Substitutions in an antibody Fv against the KH domain of MASK-1

Target, the KH domain of Caenorhabditis elegans ankyrin repeat and KH domain-containing protein mask-1: ESSWKLTIPAYAASRVIGKGGSNVNAVREATGAIIEINKIQESNKQAERTVLAKGTPEMVRYAMNII

Starting antibody Fv: VH: QVQLVQSGAEVKKPGSSVKVSCKASGYTFTDHNIEWVRQAPGQGLEWMGIIFLRIRTADYNQRFKGRVTITADESTSTAYMELSSLRSEDTAVYYCARRGSRHRNYIKLWGQGTLVTVSS VL: DIVMTQTPLSLSVTPGQPASISCRSSQSLLDMAGKSLLHWYLQKPGQSPQLLIYEASNRASGVPDRFSGSGSGTDFTLKISRVEAEDVGVYYCMQTRGRPYTFGQGTKLEIK

The predicted pose of the binder on its target:
Amino acid sequence: ESSWKLTIPAYAASRVIGKGGSNVNAVREATGAIIEINKIQESNKQAERTVLAKGTPEMVRYAMNII
Amino acid sequence: QVQLVQSGAEVKKPGSSVKVSCKASGYTFTDHNIEWVRQAPGQGLEWMGIIFLRIRTADYNQRFKGRVTITADESTSTAYMELSSLRSEDTAVYYCARRGSRHRNYIKLWGQGTLVTVSS
Amino acid sequence: DIVMTQTPLSLSVTPGQPASISCRSSQSLLDMAGKSLLHWYLQKPGQSPQLLIYEASNRASGVPDRFSGSGSGTDFTLKISRVEAEDVGVYYCMQTRGRPYTFGQGTKLEIK
């Protein structure tokens, strides 16, 4: 199993997720990857979120290319 | 009209294999993944696995580890589920299913079901 | 695996009376978009399952408004405000928060 991690600004997280999860659900459907976005730690003011993709190497590679 | 039409009922001996087909129509086959769910007589629903058509890869419920294979033929818009080393407890109705939308994470469309009976 | 527990497993209802079915998950079903990935299905006798409620509280197209879903996280309820004869069948909750997707045991609804 492979994983991939990308740090994005918090303001970009809503675009990655999409309205009602529409974008992230489409990525999951297309790639089969497990995709999570972690919340910013409460006292860290960097306003960053972490996108984590897990799955087979192929699932993760496709998820990286789409995101 | 969008539909999933499955192959007919089968009677099998213990130790054999069964392959159930699910022909999709009314939409672009590779736009939506196909999932498989089974239901033993008088029992609940059990998710078996999914094929991700864009990457031609399947993921399975570990309960069936090594016995289930899910495949698809894009040229015929048909998905297949093969269950090997059949046991009497594999007697069930087998459904193929699909999400209503790529953007929503829930099954909406179901095939009519295929009864597979395993008896000696 | 996420375990889904339904209660009751069977219920018998006088026509016109309300019914309530509970579904509890062993883990939160809340996703990053703020949706609980819990869905309700009805399987009428001799039929394939049909979707009633998606994402905890949204009625599927064509489902009468006497059906409603509520809850979030781990505890969910399906309510029928006035049971009708056509509502007979087995009700299942299903989670799609994590593979393998899992169903509750089912709740058989009968008219008494």

The site lay mainly on the target's helices, with a neighboring strand and short loops. The heavy chain gathered around target Glu29 and reached, through CDR-H2, to target Met59 and Tyr62. The light chain covered target Ile17, Val24 and Ile37 and formed a salt bridge with target Glu36. Residues are numbered sequentially along each chain shown, not by an antibody scheme.

All structures and binding outcomes here were predicted in silico, and none was measured. Each mutant was made from, and compared with, the best design at that point, called the parent.

Mutant 1. The light-chain arginine 97 to asparagine mutant was predicted to bind the target worse than the parent. In the parent, this CDR-L3 arginine supplied the salt bridge to target Glu36. The mutant could not be placed reliably on the target, so its contacts were unknown. Asparagine is neutral and much shorter, which made loss of the charge pair the likely cause. The arginine was kept.

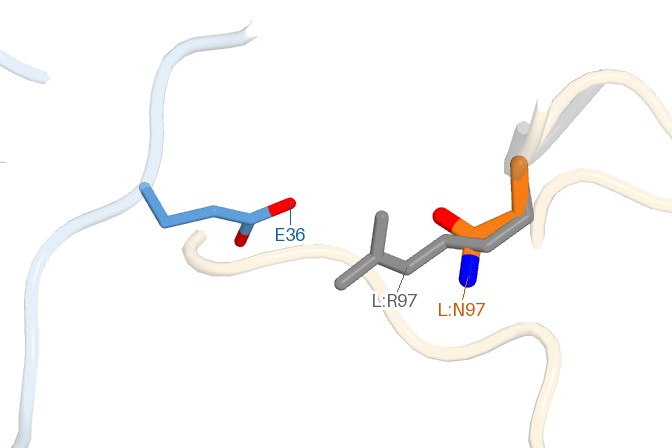
Light-chain arginine 97 (gray) to asparagine (orange), overlaid on the parent's pose, with target Glu36 in blue. Throughout, dashed lines are the polar contacts of just the one model drawn; some don't hold up in repeat predictions, and the text doesn't count them.

Mutant 2. Given light-chain arginine 97 to leucine, the binder was expected to bind worse. Again no dependable model of the complex emerged. Leucine can mimic the nonpolar stem of arginine but offers nothing to the carboxylate of target Glu36. With a polar and a nonpolar replacement both set aside, the charged tip appeared to be what mattered.

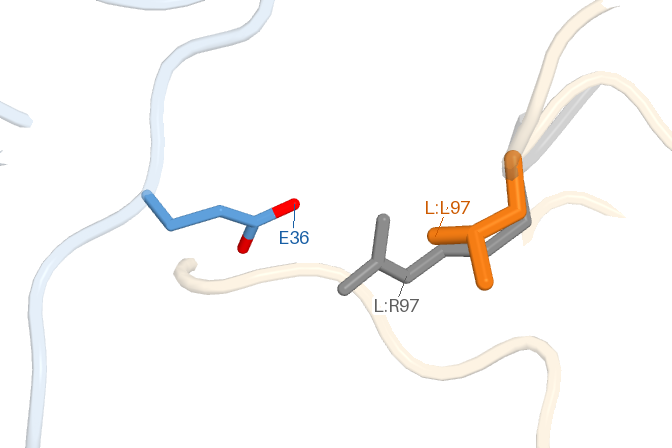
Light-chain arginine 97 to leucine, overlaid on the parent's pose beside target Glu36.

Mutant 3. The heavy-chain asparagine 33 to lysine mutant showed weaker predicted binding than the parent. This CDR-H1 asparagine had rested against target Glu29 and formed hydrogen bonds with both its backbone and its side chain. A lysine near a glutamate looks attractive, but the mutant's binding geometry was uncertain. The long, flexible side chain probably could not reproduce the close hydrogen bonding of a short amide, and the asparagine stayed.

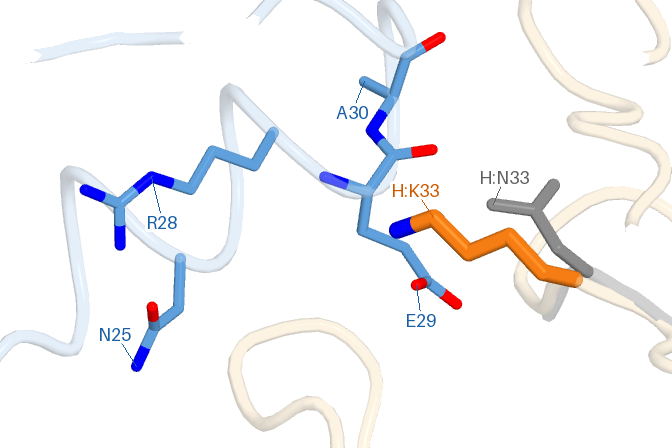
Heavy-chain asparagine 33 to lysine, overlaid on the parent's pose, with target Asn25, Arg28, Glu29 and Ala30.

Mutant 4. The heavy-chain arginine 102 to histidine mutant was computed to bind worse. The CDR-H3 arginine had lain against target Glu29, whereas no trustworthy position was obtained for the histidine. Histidine is shorter, stiffer and mostly uncharged at neutral pH, so it may have lacked both the reach and the general attraction to this acidic spot. The parent was unchanged.

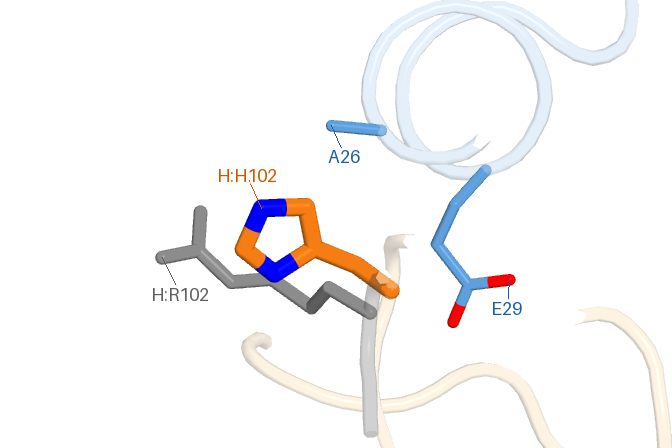
Heavy-chain arginine 102 to histidine, overlaid on the parent's pose, with target Ala26 and Glu29.

Mutant 5. With light-chain methionine 32 changed to phenylalanine, the binder was predicted to bind less well. The CDR-L1 methionine had nestled among target Ile17, Val24, Glu36 and Ile37, where a helix meets a strand. The mutant gave no reliable complex. Both side chains are hydrophobic, so shape was the plausible difference: methionine can bend to follow an uneven surface, while a broad, rigid ring cannot. Methionine was retained.

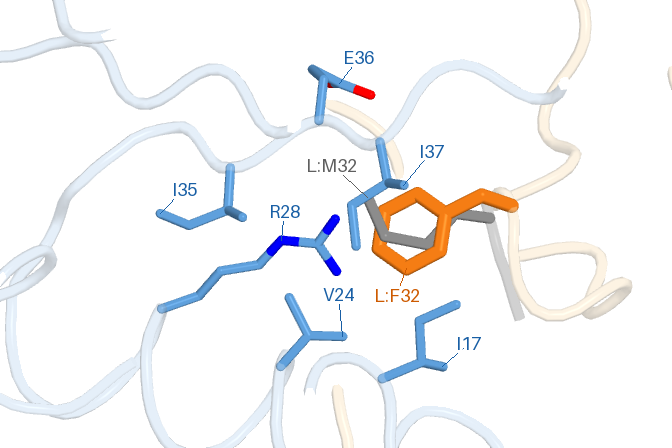
Light-chain methionine 32 to phenylalanine, with target Ile17, Val24, Arg28, Ile35, Glu36 and Ile37.

Mutant 6. The heavy-chain threonine 57 to glutamate mutant showed stronger predicted binding than the parent. The CDR-H2 threonine had only grazed target Glu58 and Met59. The glutamate formed a hydrogen bond with target Thr56 and lay against target Glu58, while heavy-chain Ile55 lost its contact with target Thr31. Reaching a hydrogen-bond partner apparently outweighed both that loss and any cost of approaching another acidic residue. This mutant became the parent.

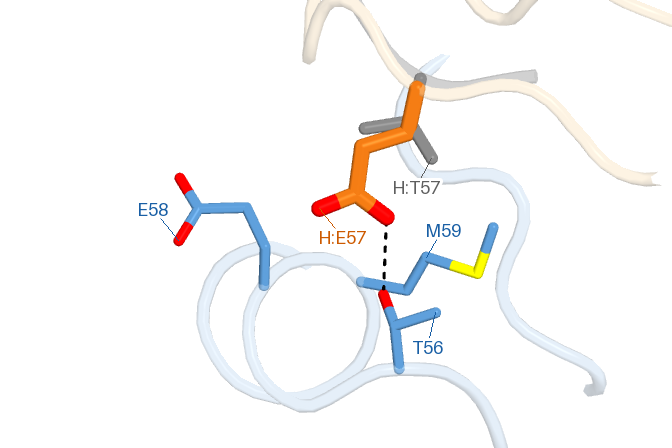
Heavy-chain threonine 57 to glutamate, with target Thr56, Glu58 and Met59.

Mutant 7. The heavy-chain asparagine 105 to leucine mutant was modelled as binding worse. The CDR-H3 asparagine had made no consistent contact with the target. Leucine settled against target Asn25 and Glu29, and heavy-chain Ile55 regained target Thr31. However, target Glu29 lost its hydrogen bond from the backbone of heavy-chain Asn33 and its packing with heavy-chain Arg102. The added nonpolar contact seemed to disturb a more valuable polar arrangement, and the substitution was dropped.

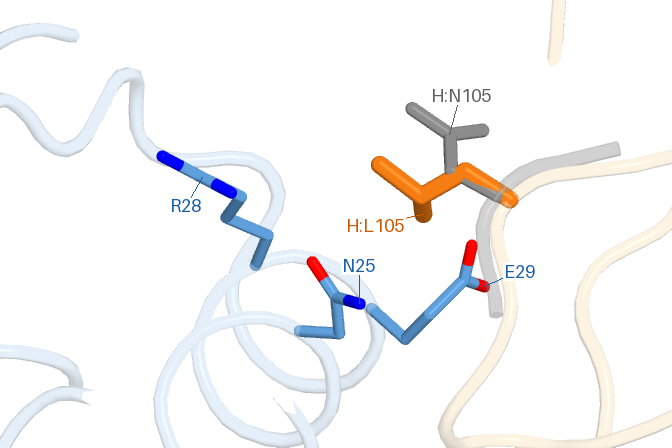
Heavy-chain asparagine 105 to leucine, with target Asn25, Arg28 and Glu29.

Mutant 8. Given light-chain arginine 97 to phenylalanine, the binder was expected to bind far worse. How this mutant sat on the target was unresolved, but a phenyl ring cannot form the parent's salt bridge with target Glu36. Rigid, nonpolar bulk beside a carboxylate may have added to the cost of losing the charge. Arginine remained in place.

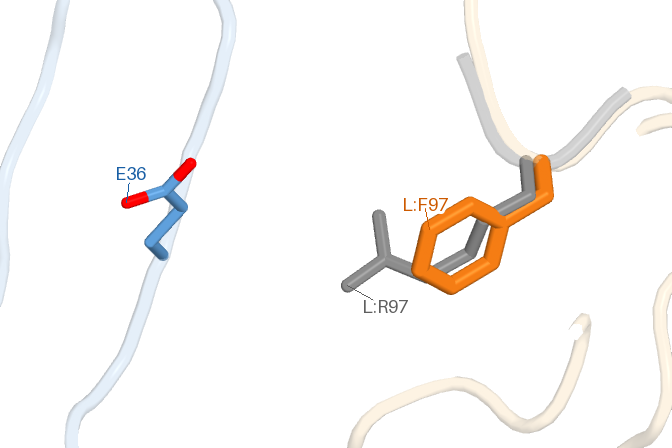
Light-chain arginine 97 to phenylalanine, with target Glu36.

Mutant 9. The heavy-chain isoleucine 55 to leucine mutant showed far weaker predicted binding than the parent. This CDR-H2 isoleucine had fitted against target Glu58, Met59 and Tyr62. Leucine has the same size and similar hydrophobicity but branches one carbon farther from the backbone. The result suggested that the packing, or the loop's shape, depended on that branch point, although without a reliable mutant structure the size of the loss went unexplained. Isoleucine was kept.

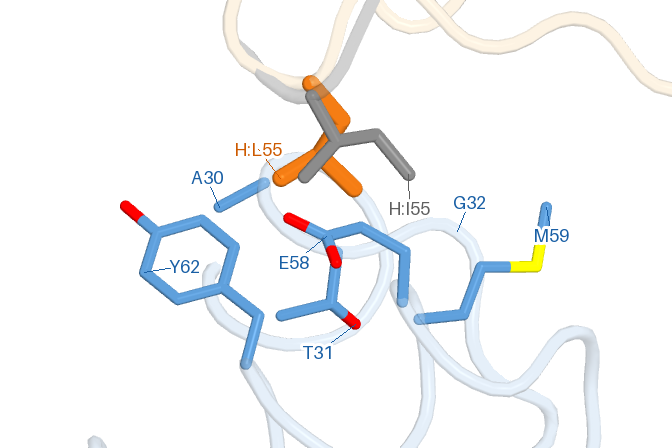
Heavy-chain isoleucine 55 to leucine, overlaid on the parent's pose, with target Thr31, Glu58, Met59 and Tyr62 among the residues drawn.

Mutant 10. The heavy-chain histidine 32 to valine mutant was predicted to bind the target better. Both residues at this CDR-H1 position merely brushed target Glu29, so the contacts did not explain the gain. A compact, beta-branched residue might have steadied the loop next to heavy-chain Asn33, but that was conjecture. The valine was carried forward alongside heavy-chain Glu57.

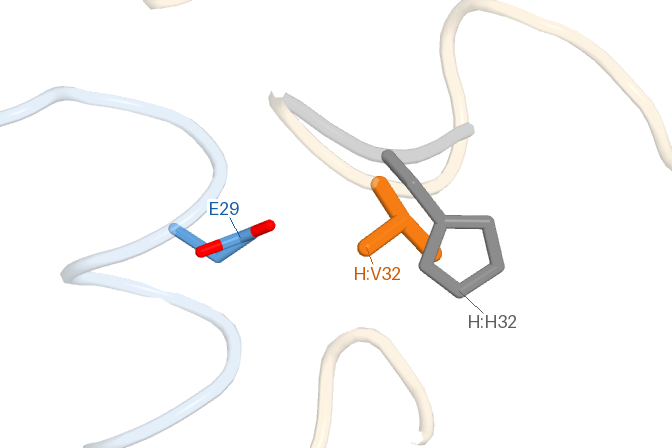
Heavy-chain histidine 32 to valine, with target Glu29.

Mutant 11. With heavy-chain phenylalanine 52 changed to histidine, the binder was expected to bind worse. The CDR-H2 phenylalanine had covered target Gly32 and Met59, and the smaller, more polar ring kept only the glycine contact. Nearby, heavy-chain Ile55 traded target Glu58 for Thr31. Heavy-chain Glu57 also stopped packing against target Glu58, leaving their negative charges close together. The phenyl ring on the methionine therefore seemed to help seat the whole loop, and it was retained.

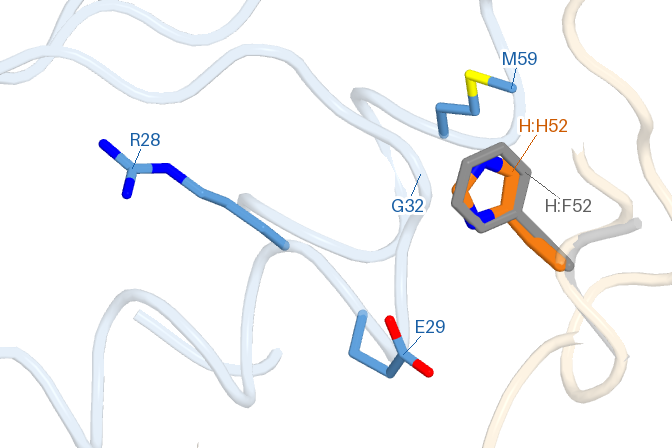
Heavy-chain phenylalanine 52 to histidine, with target Arg28, Glu29, Gly32 and Met59.

Mutant 12. The heavy-chain arginine 99 to lysine mutant showed stronger computed binding than the parent. This CDR-H3 position formed a salt bridge with target Glu29 both before and after, so the contacts gave no reason for the difference. Lysine's small ammonium group may have fitted the busy surroundings of that glutamate more easily than a broad guanidinium. The lysine passed into the new parent.

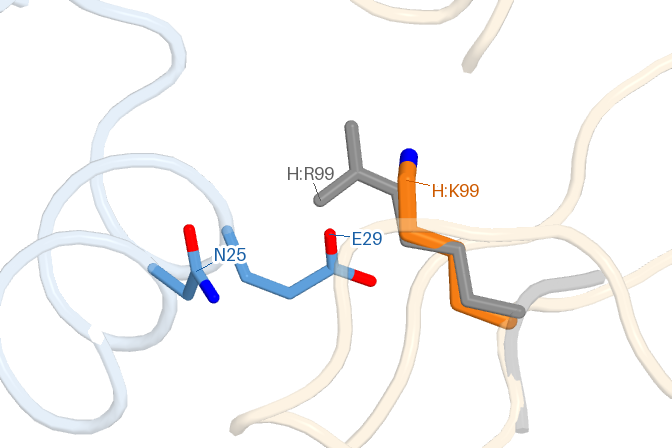
Heavy-chain arginine 99 to lysine, with target Asn25 and Glu29.

Mutant 13. The light-chain leucine 37 to phenylalanine mutant was predicted to bind better. The CDR-L1 leucine had no lasting contact with the target, and the ring only skimmed target Asn25 and Arg28. More changed elsewhere. Heavy-chain Lys99 gained packing against target Glu29, and heavy-chain His103 against target Ala26. Meanwhile, heavy-chain Asn33 lost its packing with target Glu29 and the hydrogen bond from its own backbone, heavy-chain Arg54 left target Ala30, and heavy-chain Glu35 came near the like-charged target Glu29. The larger residue probably acted indirectly, by settling CDR-H3 against the helix. This mutant became the parent.

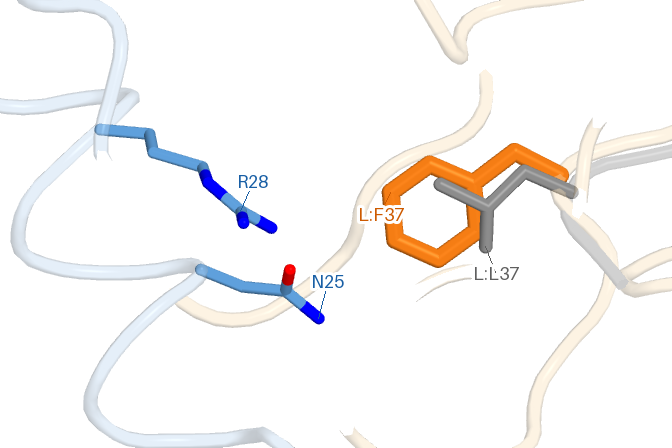
Light-chain leucine 37 to phenylalanine, with target Asn25 and Arg28.

Mutant 14. Given light-chain arginine 97 to tyrosine, the binder was expected to bind far worse. Tyrosine made no stable contact with the target, so the salt bridge to target Glu36 was gone, and heavy-chain His103 also lost target Ala26. Two like-charge pairings disappeared as well: light-chain Arg97 with target Arg28, and light-chain Asp31 with target Glu36. That relief evidently did not make up for the salt bridge, whose importance fitted every substitution tried here. The parent stood.

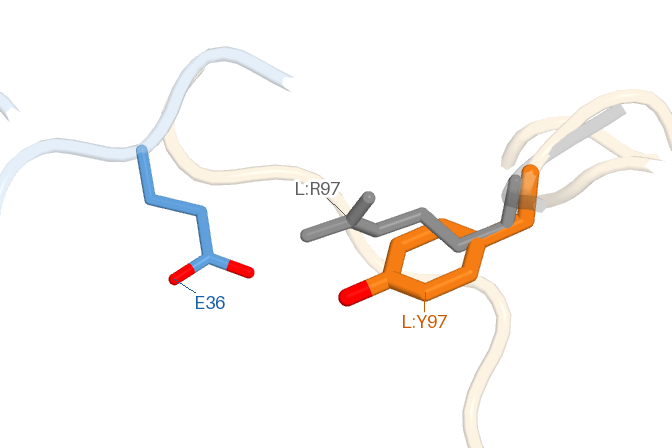
Light-chain arginine 97 to tyrosine, with target Glu36.

Mutant 15. The light-chain alanine 33 to glutamate mutant showed weaker predicted binding than the parent. The CDR-L1 alanine had sat lightly by target Ile17, Gly20 and Gly21, and the glutamate pressed against that isoleucine. Light-chain Lys35 gained a hydrogen bond to the backbone of target Gly20, heavy-chain Arg54 met target Tyr62, and the same like-charge pairings disappeared as in mutant 14. These changes looked favorable and did not account for the result. One possible cost was partly shielding a carboxylate from water against a nonpolar side chain. Alanine was kept.

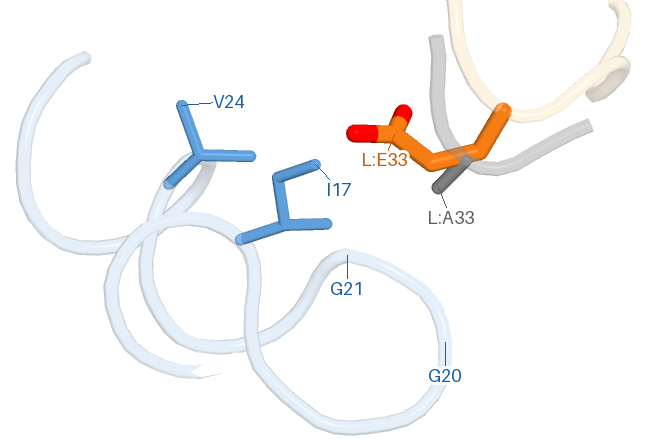
Light-chain alanine 33 to glutamate, with target Ile17, Gly20, Gly21 and Val24.

The best design overall was mutant 13, which combined heavy-chain histidine 32 to valine, threonine 57 to glutamate and arginine 99 to lysine with light-chain leucine 37 to phenylalanine. It was predicted to bind far better than the starting Fv, and its interface was modelled with confidence.

Final Fv: VH: QVQLVQSGAEVKKPGSSVKVSCKASGYTFTDVNIEWVRQAPGQGLEWMGIIFLRIREADYNQRFKGRVTITADESTSTAYMELSSLRSEDTAVYYCARKGSRHRNYIKLWGQGTLVTVSS VL: DIVMTQTPLSLSVTPGQPASISCRSSQSLLDMAGKSFLHWYLQKPGQSPQLLIYEASNRASGVPDRFSGSGSGTDFTLKISRVEAEDVGVYYCMQTRGRPYTFGQGTKLEIK

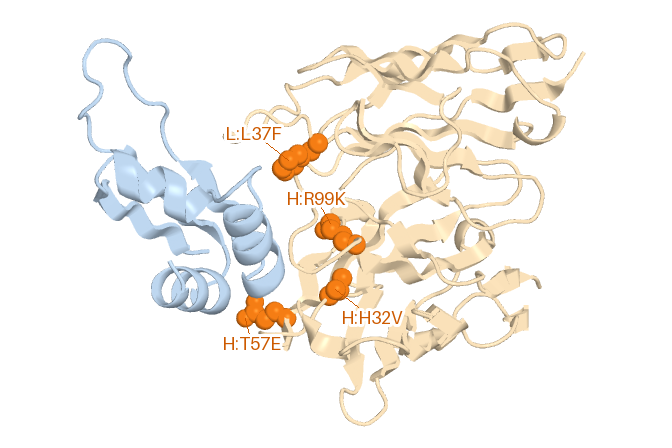
The whole final complex, with the target in pale blue, the binder in pale orange and the side chains that differ from the start as orange spheres.

The predictions favored a binder that met target Glu29 and Glu36 with positive charges. Target Glu36 called for light-chain Arg97, where every neutral replacement tried fell behind its parent, the aromatic ones by the most. Target Glu29 was better served by lysine than arginine at heavy-chain position 99, supported by the short amide of heavy-chain Asn33. Arginine was also preferred to histidine at heavy-chain position 102, although its contact did not persist in the final design. Heavy-chain His103 and light-chain Asp31, Lys35 and Arg99 contributed further contacts but were not varied.

On the nonpolar patches, the predictions favored particular shapes: flexible light-chain Met32 against target Ile17 and Ile37, and aromatic heavy-chain Phe52 with beta-branched heavy-chain Ile55 around target Met59. At the margins they favored heavy-chain Glu57, long enough to reach target Thr56, along with heavy-chain Val32 and light-chain Phe37, whose benefits seemed indirect. They argued against lysine at heavy-chain position 33, leucine at heavy-chain position 105 beside the polar contacts of target Glu29, and glutamate at light-chain position 33 against target Ile17. They also warned against treating similar hydrophobic residues as interchangeable, even isoleucine and leucine.